Mutating a nanobody against a DUF1439 protein

The starting design is a 114-residue nanobody set against a DUF1439 domain-containing protein from Oxalobacteraceae. Every structure here is computed, and every effect on binding is a model's judgement of the interface rather than a measurement.

Target: MTNPRRAVLARLGKALALPLFAAAMLTSCANMVGPRDVELPLEKLQKSLDKRFPLQHRALGVFEIQLSNPQLNTLLDNDRIALSTDLNVAPILTRQSWNGKLALSGRLVVDRQRNAVFLSDAQVDRFAIDGVGEGQQRQIAAAANVLVDKLLRDVPIYSLRPDELRYAGVQFTPTTIRTTPTALVVRVEPVK

Starting nanobody: DVQLQESGGGLVQAGGSLRLSCAASGSIDNINAVGWWRQAPGKEREFVARIINFVIEDLADSVKGRFTISIDSAENTLALQMNRLKPEDTAVYYCFARSSGAYWGQGTQVTVSS

Predicted complex (target, then binder):
């Protein structure tokens, strides 16, 4: 709480001194607000991710591949995340379709320009499609890798909202990420 | 709907071993994580161990090197082998499965006496 009588004394000061005090106060306020953690429960991440599915890709001019029903799990080891999806594959020229599962895991990276968290360095943990021959399965797997690359490039795990990046009048930017068994914790730091 | 049933709890002396089992039934096709959590009296439920995407094992630091988690796919059962048990491992152990939602077993008591 500022003392009202000290505010009166400041008004009696010279005009040159007033701008210096105002600049010092603004700098002091910014320095008083340090790094913060934004906790994102897994269910919140899941709801955000659901909005970006289904994802579709026409592979090799012969198959249409769709990923749907994403399910997220955090991993404690090396601050990673796992994603599993339903997979549907339909040849373009036939009425046939096949269903399968695609599961992948990777580490999390912060994109500071988009204020969003992405999956990076993903590996495929499970790829299973019922009712296809080995030659078709290899072709579908190759096409699925293209869709995984699109997912990694274009689909954030979570986009931080403006109210998650503002506190006490100070703007924040995401810097680092860690995982818990039930949540993602994003470290945010004041922007200067 | 997924139903989980634990078994194998009991009383054991410190340094001993115990094996918990969890049988899963119902609509298990979309399960992507299975594991164990525990709750000691007066404490919050805490993570113990899990398998994610059927291949990734994830264990709490307090149990690494002592507990082993595994899946028997032929019997649709999840197992927790607990070795070198300590009195602080005393808790109700809950089987857990995750798909779009979370499913919990009823729990099984593990008591480790000194």
């Amino acid at each position: 709480m500022t003392n009202p009588r000290r505010a009166v004394l400041a008004r009696l000061g010279k005009a040159l001194a007033l701008p210096l005090f105002a600049a010092a106060m603004l700098t002091s306020c910014a320095n008083m607000v340090g790094p913060r953690d934004v906790e994102l429960p897994l269910e919140k991440l899941q709801k955000s991710l659901d909005k970006r599915f289904p994802l579709q890709h026409r592979a090799l001019g012969v198959f249409e591949i769709q990923l749907s029903n994403p399910q997220l799990n955090t991993l404690l080891d090396n601050d990673r995340i796992a994603l599993s999806t339903d997979l549907n594959v339909a040849p373009i020229l036939t009425r046939q379709s096949w269903n399968g599962k695609l599961a992948l895991s990777g580490r999390l990276v912060v994109d500071r320009q988009r204020n969003a968290v992405f999956l990076s360095d993903a590996q495929v943990d499970r790829f299973a499609i019922d009712g296809v021959g080995e030659g078709q399965q290899r072709q579908i797997a190759a096409a699925a890798n293209v869709l995984v690359d699109k997912l990694l490039r274009d689909v954030p795990i979570y986009s931080l909202r403006p109210d998650e990046l503002r506190y006490a009048g100070v703007q924040f930017t995401p810097t680092t990420i860690r995982t818990t068994p039930t949540a993602l914790v994003v470290r945010v730091e004041p922007v200067k | 709907d997924v139903q989980l049933q634990e078994s194998g709890g009991g009383l054991v002396q410190a340094g001993g071993s115990l094996r918990l089992s969890c049988a899963a039934s119902g609509s298990i096709d979309n399960i992507n994580a299975v594991g164990w959590w525990r709750q000691a009296p007066g404490k919050e439920r805490e993570f113990v161990a899990r398998i994610i995407n059927f291949v990734i094992e994830d264990l709490a630091d307090s149990v690494k090197g002592r507990f082993t988690i595994s899946i028997d796919s032929a019997e649709n059962t999840l197992a927790l082998q607990m070795n070198r048990l300590k009195p602080e491992d005393t808790a109700v152990y809950y089987c857990f499965a995750r798909s779009s939602g979370a499913y919990w077993g009823q729990g099984t008591q593990v008591t480790v006496s000194s």

Residues are numbered sequentially along each chain, without an antibody numbering scheme. The nanobody lies mostly across the target's strands. In CDR1, N30 hydrogen-bonds to the target's K101, and N32 to its N73 and S84. CDR2 covers the target's L75, L76, A103 and D125, with R50 bonding to the backbone of target T74 and P181. Framework residues W37 and F47 rest on the target's loops around P181, while R98 and S100 of CDR3 meet the target's Q71 to N73 stretch.

Each round mutates the parent, meaning the best design so far, and is compared with it. All mutations are in the nanobody.

1. What does N30R+I52L+L59I do? It comes out level in the prediction, so the parent stays. R30 in CDR1 only grazes the target's K101, giving up the asparagine's hydrogen bond. In CDR2, L52 keeps contact with target N73 and L75 and adds A82, while position 59 still only brushes target L76. Elsewhere the nanobody gains some packing and loses some hydrogen bonds, so the effects may cancel.

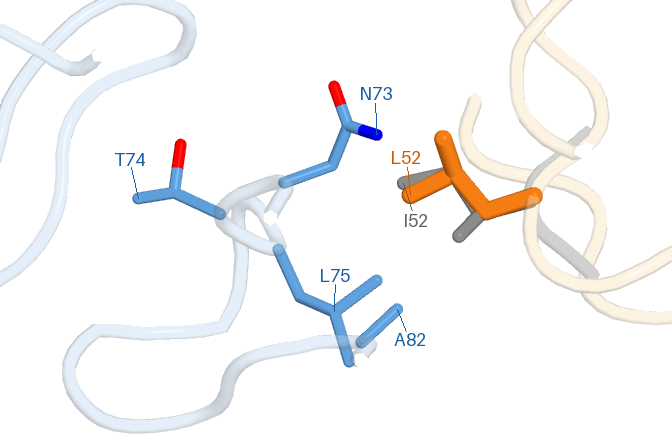
I52L beside target N73, T74, L75 and A82, with the old side chain gray, the new one orange and the target's residues blue. Throughout, dashed lines are the polar contacts of just the one model drawn; the description keeps to bonds found in a majority of the models.

2. How does N53D, in CDR2, fare? It comes out far behind in the prediction. N53 sits against the target's A103 and hydrogen-bonds to its D125, but the mutant cannot be placed reliably. Aspartate swaps a hydrogen-bond donor for a negative charge, which D125 would probably repel.

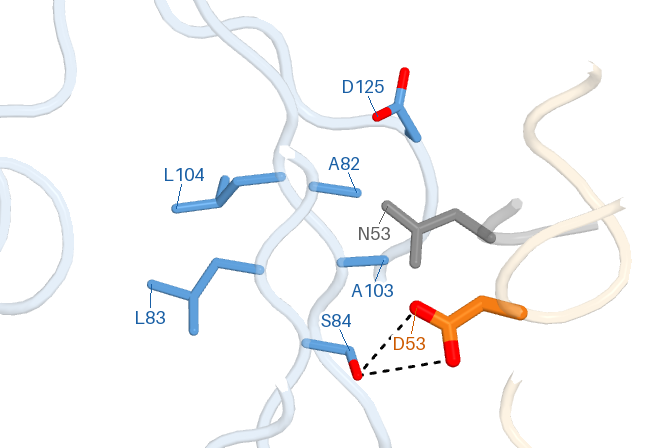
N53D with target A82, S84, A103 and D125.

3. What about S99A, in CDR3? The prediction puts it behind the parent. Serine and alanine both make only glancing contact with the target's Q71, so the contacts do not explain the drop.

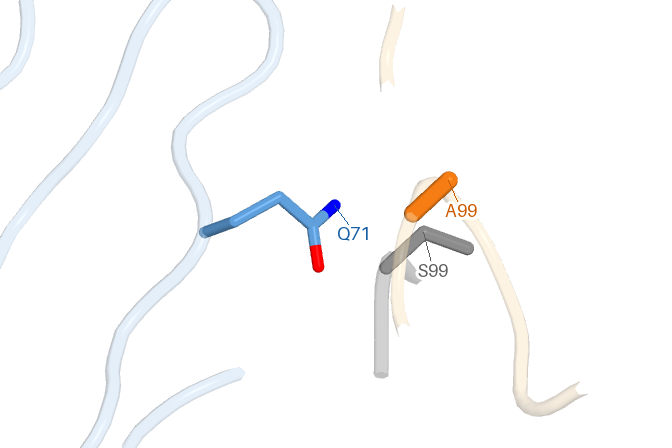
S99A next to target Q71.

4. What happens with N53L? This design lands far behind in the prediction, with no dependable binding position. Leucine is close to asparagine in size and could suit the target's A103, but it offers no hydrogen bond to target D125. Avoiding a negative charge is apparently not enough.

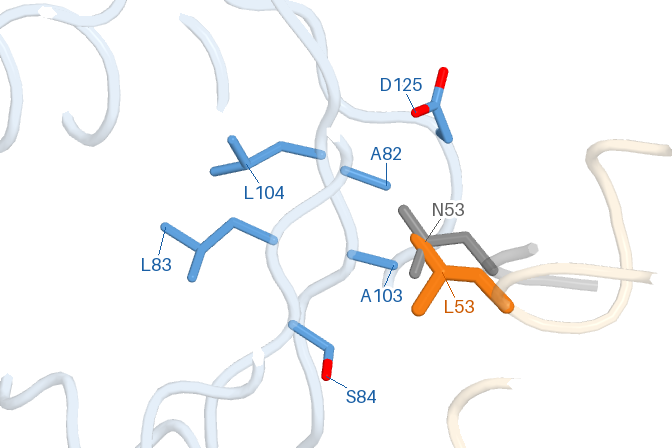
N53L with target A82, S84, A103 and D125.

5. And N53W? It comes out far behind in the prediction, and the model settles on no clear complex. A large ring replaces the small amide that lay by the target's A103 and D125. Taken together, the aspartate, leucine and tryptophan results suggest that this spot needs something compact, polar and uncharged.

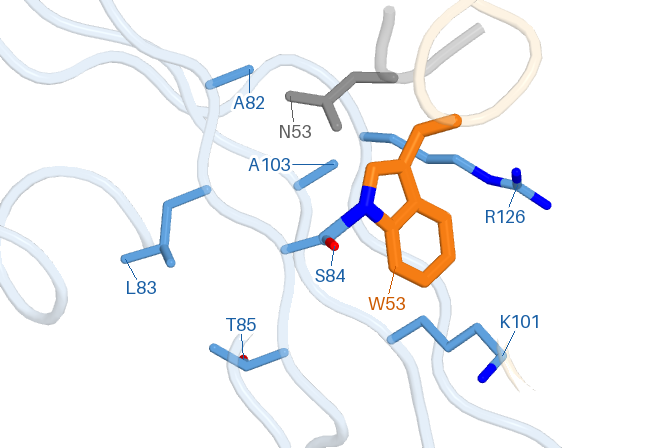
N53W among target A82, S84, K101, A103 and R126.

6. How does I52T compare? The parent stays far ahead in the prediction. I52 lies against the target's N73 and L75, whereas the mutant has no trustworthy placement. Leucine was tolerated in round 1 alongside other changes, so the likely trouble is threonine's hydroxyl in a spot that suits hydrocarbon.

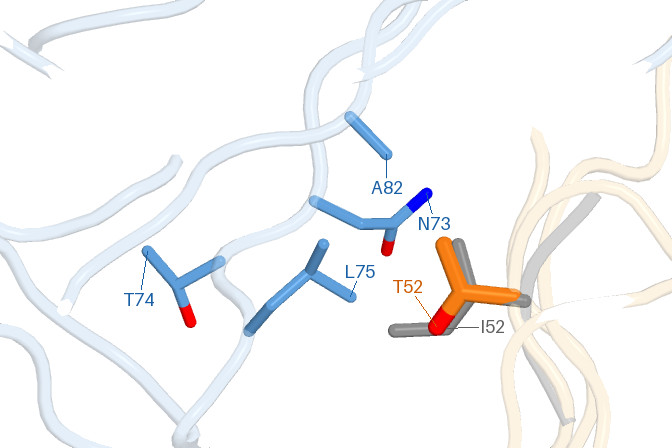
I52T, laid onto the parent's pose, with target N73, T74, L75 and A82.

7. What comes of D29G+R50Y+R98L? The combination finishes far behind in the prediction, without a reliable pose. D29 of CDR1 hardly meets the target's K101, but both arginines are well engaged. R50 bonds to the backbone of target T74 and P181, and R98 touches target L42 while bonding to N73 and the L72 backbone. Losing these long donors is a plausible cause, though no single mutation can be blamed.

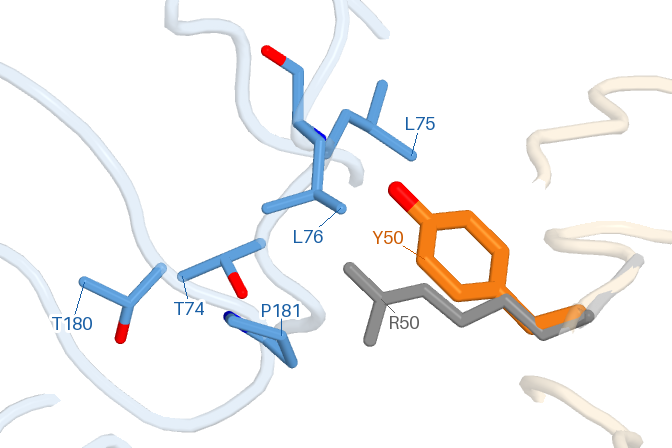
R50Y, laid onto the parent's pose, with target T74, L75, L76 and P181.

8. Where does N32Y+R50E+I56W land? Far behind in the prediction, with its position on the target unresolved. Bulky rings replace N32, which bonds to the target's N73 and S84, and CDR2's I56, which rests on target L75 and D125. Glutamate at 50 also cannot donate hydrogen bonds to backbone oxygens as arginine can. Any of these could be responsible.

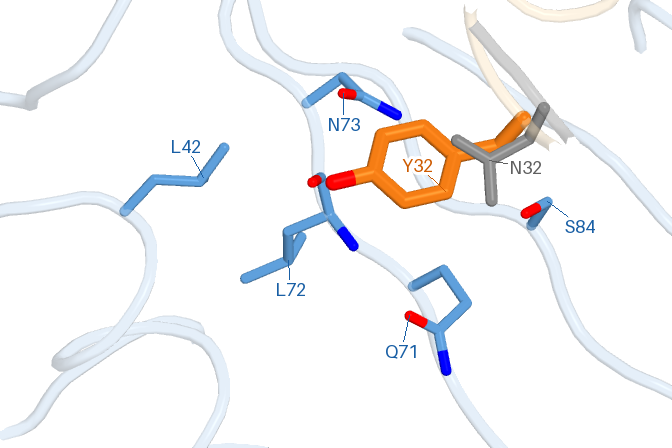
N32Y, laid onto the parent's pose, with target Q71, L72, N73 and S84.

9. What does R98N do? It falls far behind in the prediction, and no convincing complex forms. Arginine reaches from CDR3 to the target's L42, L72 and N73. Asparagine can still hydrogen-bond, but it is much shorter and neutral, so reach, charge or both probably matter here.

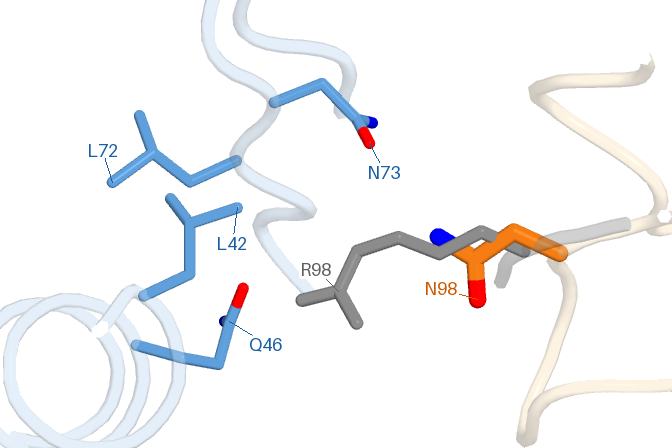
R98N with target L42, Q46, L72 and N73.

10. How about D58E, in CDR2? The prediction has it roughly even, and the parent is kept. Like aspartate, glutamate lies on the target's L75 and L76 and bonds to the L76 backbone. The extra length adds no contact, while the nanobody's N32 loses its bond to target S84, and W37 loses touch with target P181 and T182.

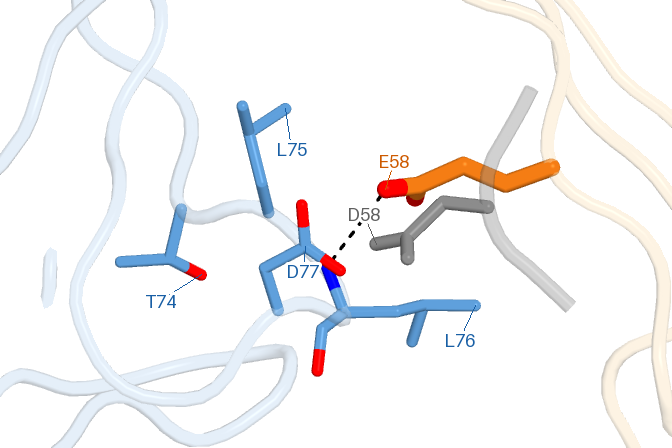
D58E along target T74, L75, L76 and D77.

11. What is the effect of N30F? It comes out behind in the prediction. The hydrogen bond to the target's K101 gives way to a ring lying against target K101, R126 and A128. Touching more residues does not help here, perhaps because this charged patch is a poor setting for a hydrophobic ring.

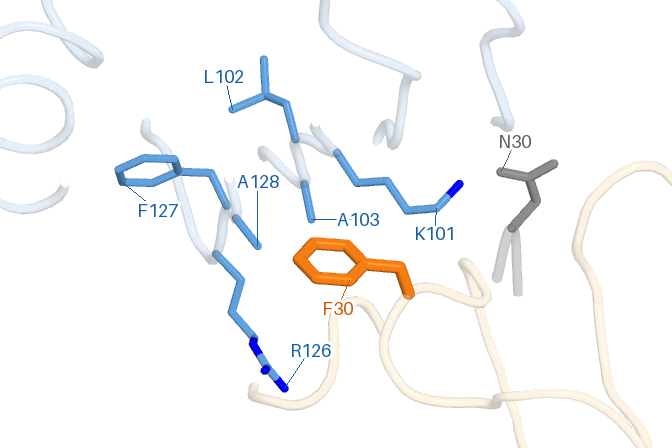
N30F, with the old nanobody laid onto the new pose, near target K101, R126 and A128.

12. How does S100K, in CDR3, fare? It comes out ahead in the prediction and becomes the parent. Serine's contact was a backbone hydrogen bond to the target's Q71, whereas lysine reaches a target helix and forms a salt bridge with D50. That charge pairing is the likely gain. CDR1 also adjusts: N32 and the N30 backbone now bond to target Q71, and N32 lets go of target N73.

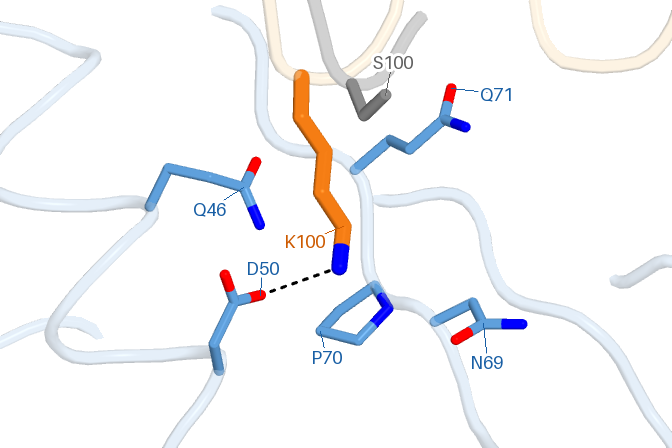
S100K with target Q46, D50 and Q71.

13. What about I52V? The prediction places it ahead, and it is carried forward along with K100. Valine touches the target's N73 and L75 just as isoleucine does, so the contacts leave the gain unexplained. Its slightly smaller size may ease the fit. Valine has nearly the shape of threonine, which supports the idea that polarity was the problem in round 6.

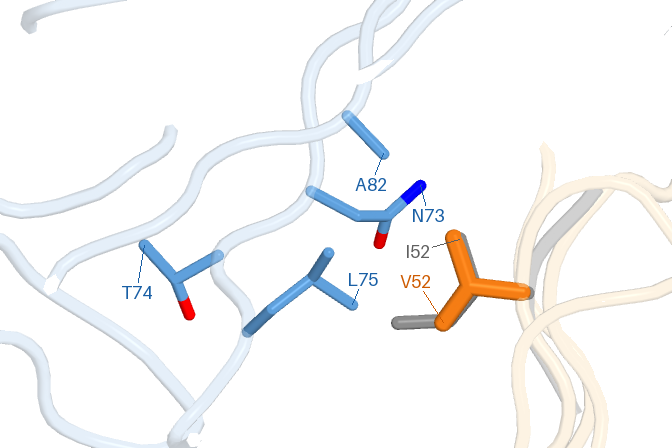
I52V beside target N73, T74, L75 and A82.

14. What comes of N32S+R98K+S99N? The trio comes out ahead in the prediction, giving a new parent. In the outgoing parent, N32 bonds to the target's Q71, N73 and S84, and serine keeps all but S84. R98 by now only leans on target L42, whereas K98 lies against target N73 and bonds to it and to the L72 backbone. Position 99 still just skims target Q71, which K100 now also rests on. The restored bonds at 98 are an appealing explanation, but the three mutations share the credit.

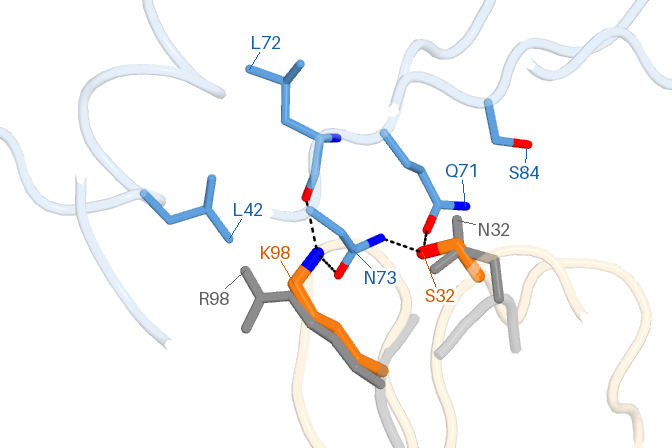
R98K and N32S with target L42, Q71, L72, N73 and S84.

15. What happens with N30S+S32W+K98N? The result is far behind in the prediction, and the parent stands. S30 makes no lasting contact, losing a backbone bond to the target's Q71. W32 spreads over target Q71, S84, K101 and A103 but gives up serine's hydrogen bonds. N98 keeps the bond to target N73 and trades the L72 backbone for Q71. New bonds from the nanobody's N53 come with losses at D29, R50 and K100. Asparagine at 98 is a suspect after round 9, though this round cannot isolate it.

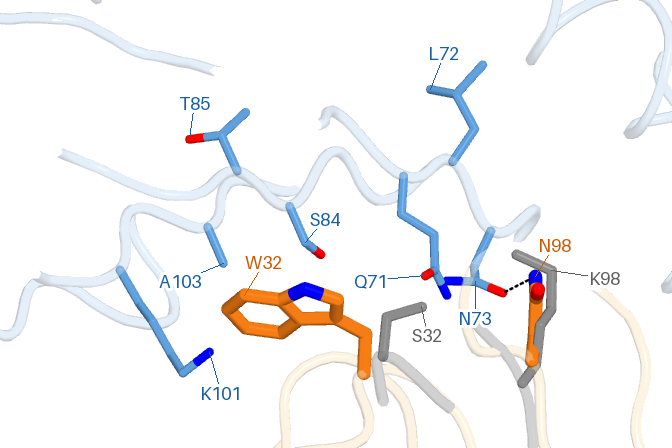
S32W and K98N with target Q71, L72, N73, S84 and K101.

The best design overall is the one from round 14, carrying N32S+I52V+R98K+S99N+S100K. It comes out far ahead of the start in the prediction, with a confidently modelled interface.

Final nanobody: DVQLQESGGGLVQAGGSLRLSCAASGSIDNISAVGWWRQAPGKEREFVARIVNFVIEDLADSVKGRFTISIDSAENTLALQMNRLKPEDTAVYYCFAKNKGAYWGQGTQVTVSS

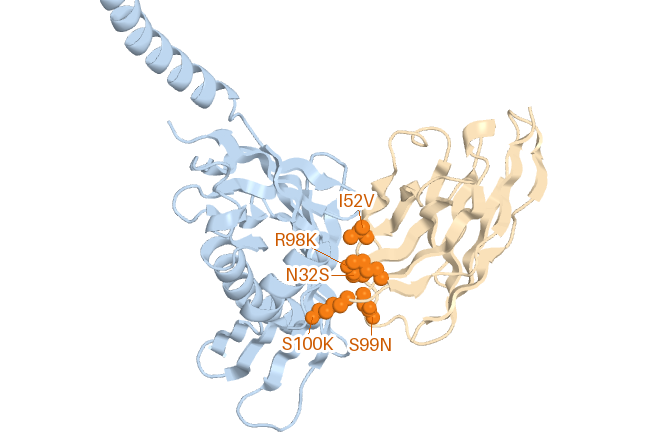
The whole final complex, with the target pale blue, the nanobody pale orange and the side chains that differ from the start as orange spheres.

What does this target want from a binder? The predictions favor hydrogen bonds along its Q71 to T74 strand, made by a small polar residue at nanobody position 32 and long, positive side chains at 50 and 98. The evidence at 32 and 50 comes only from combined mutations. They also favor lysine at 100, opposite the target's D50, a nonpolar residue at 52 against target L75, with valine the best tried, and asparagine at 53 near target A103 and D125.

The nanobody's W37, F47, I56 and D58 complete the modelled interface over the target's L75, L76 and P181, and position 58 accepts either acidic residue. The predictions argue against threonine at 52, an acidic or hydrophobic residue at 53, asparagine at 98 and alanine at 99. Every design that adds an aromatic ring, whether at 30, 32, 50, 53 or 56, comes out behind, so the models favor well-placed polar contacts over added bulk.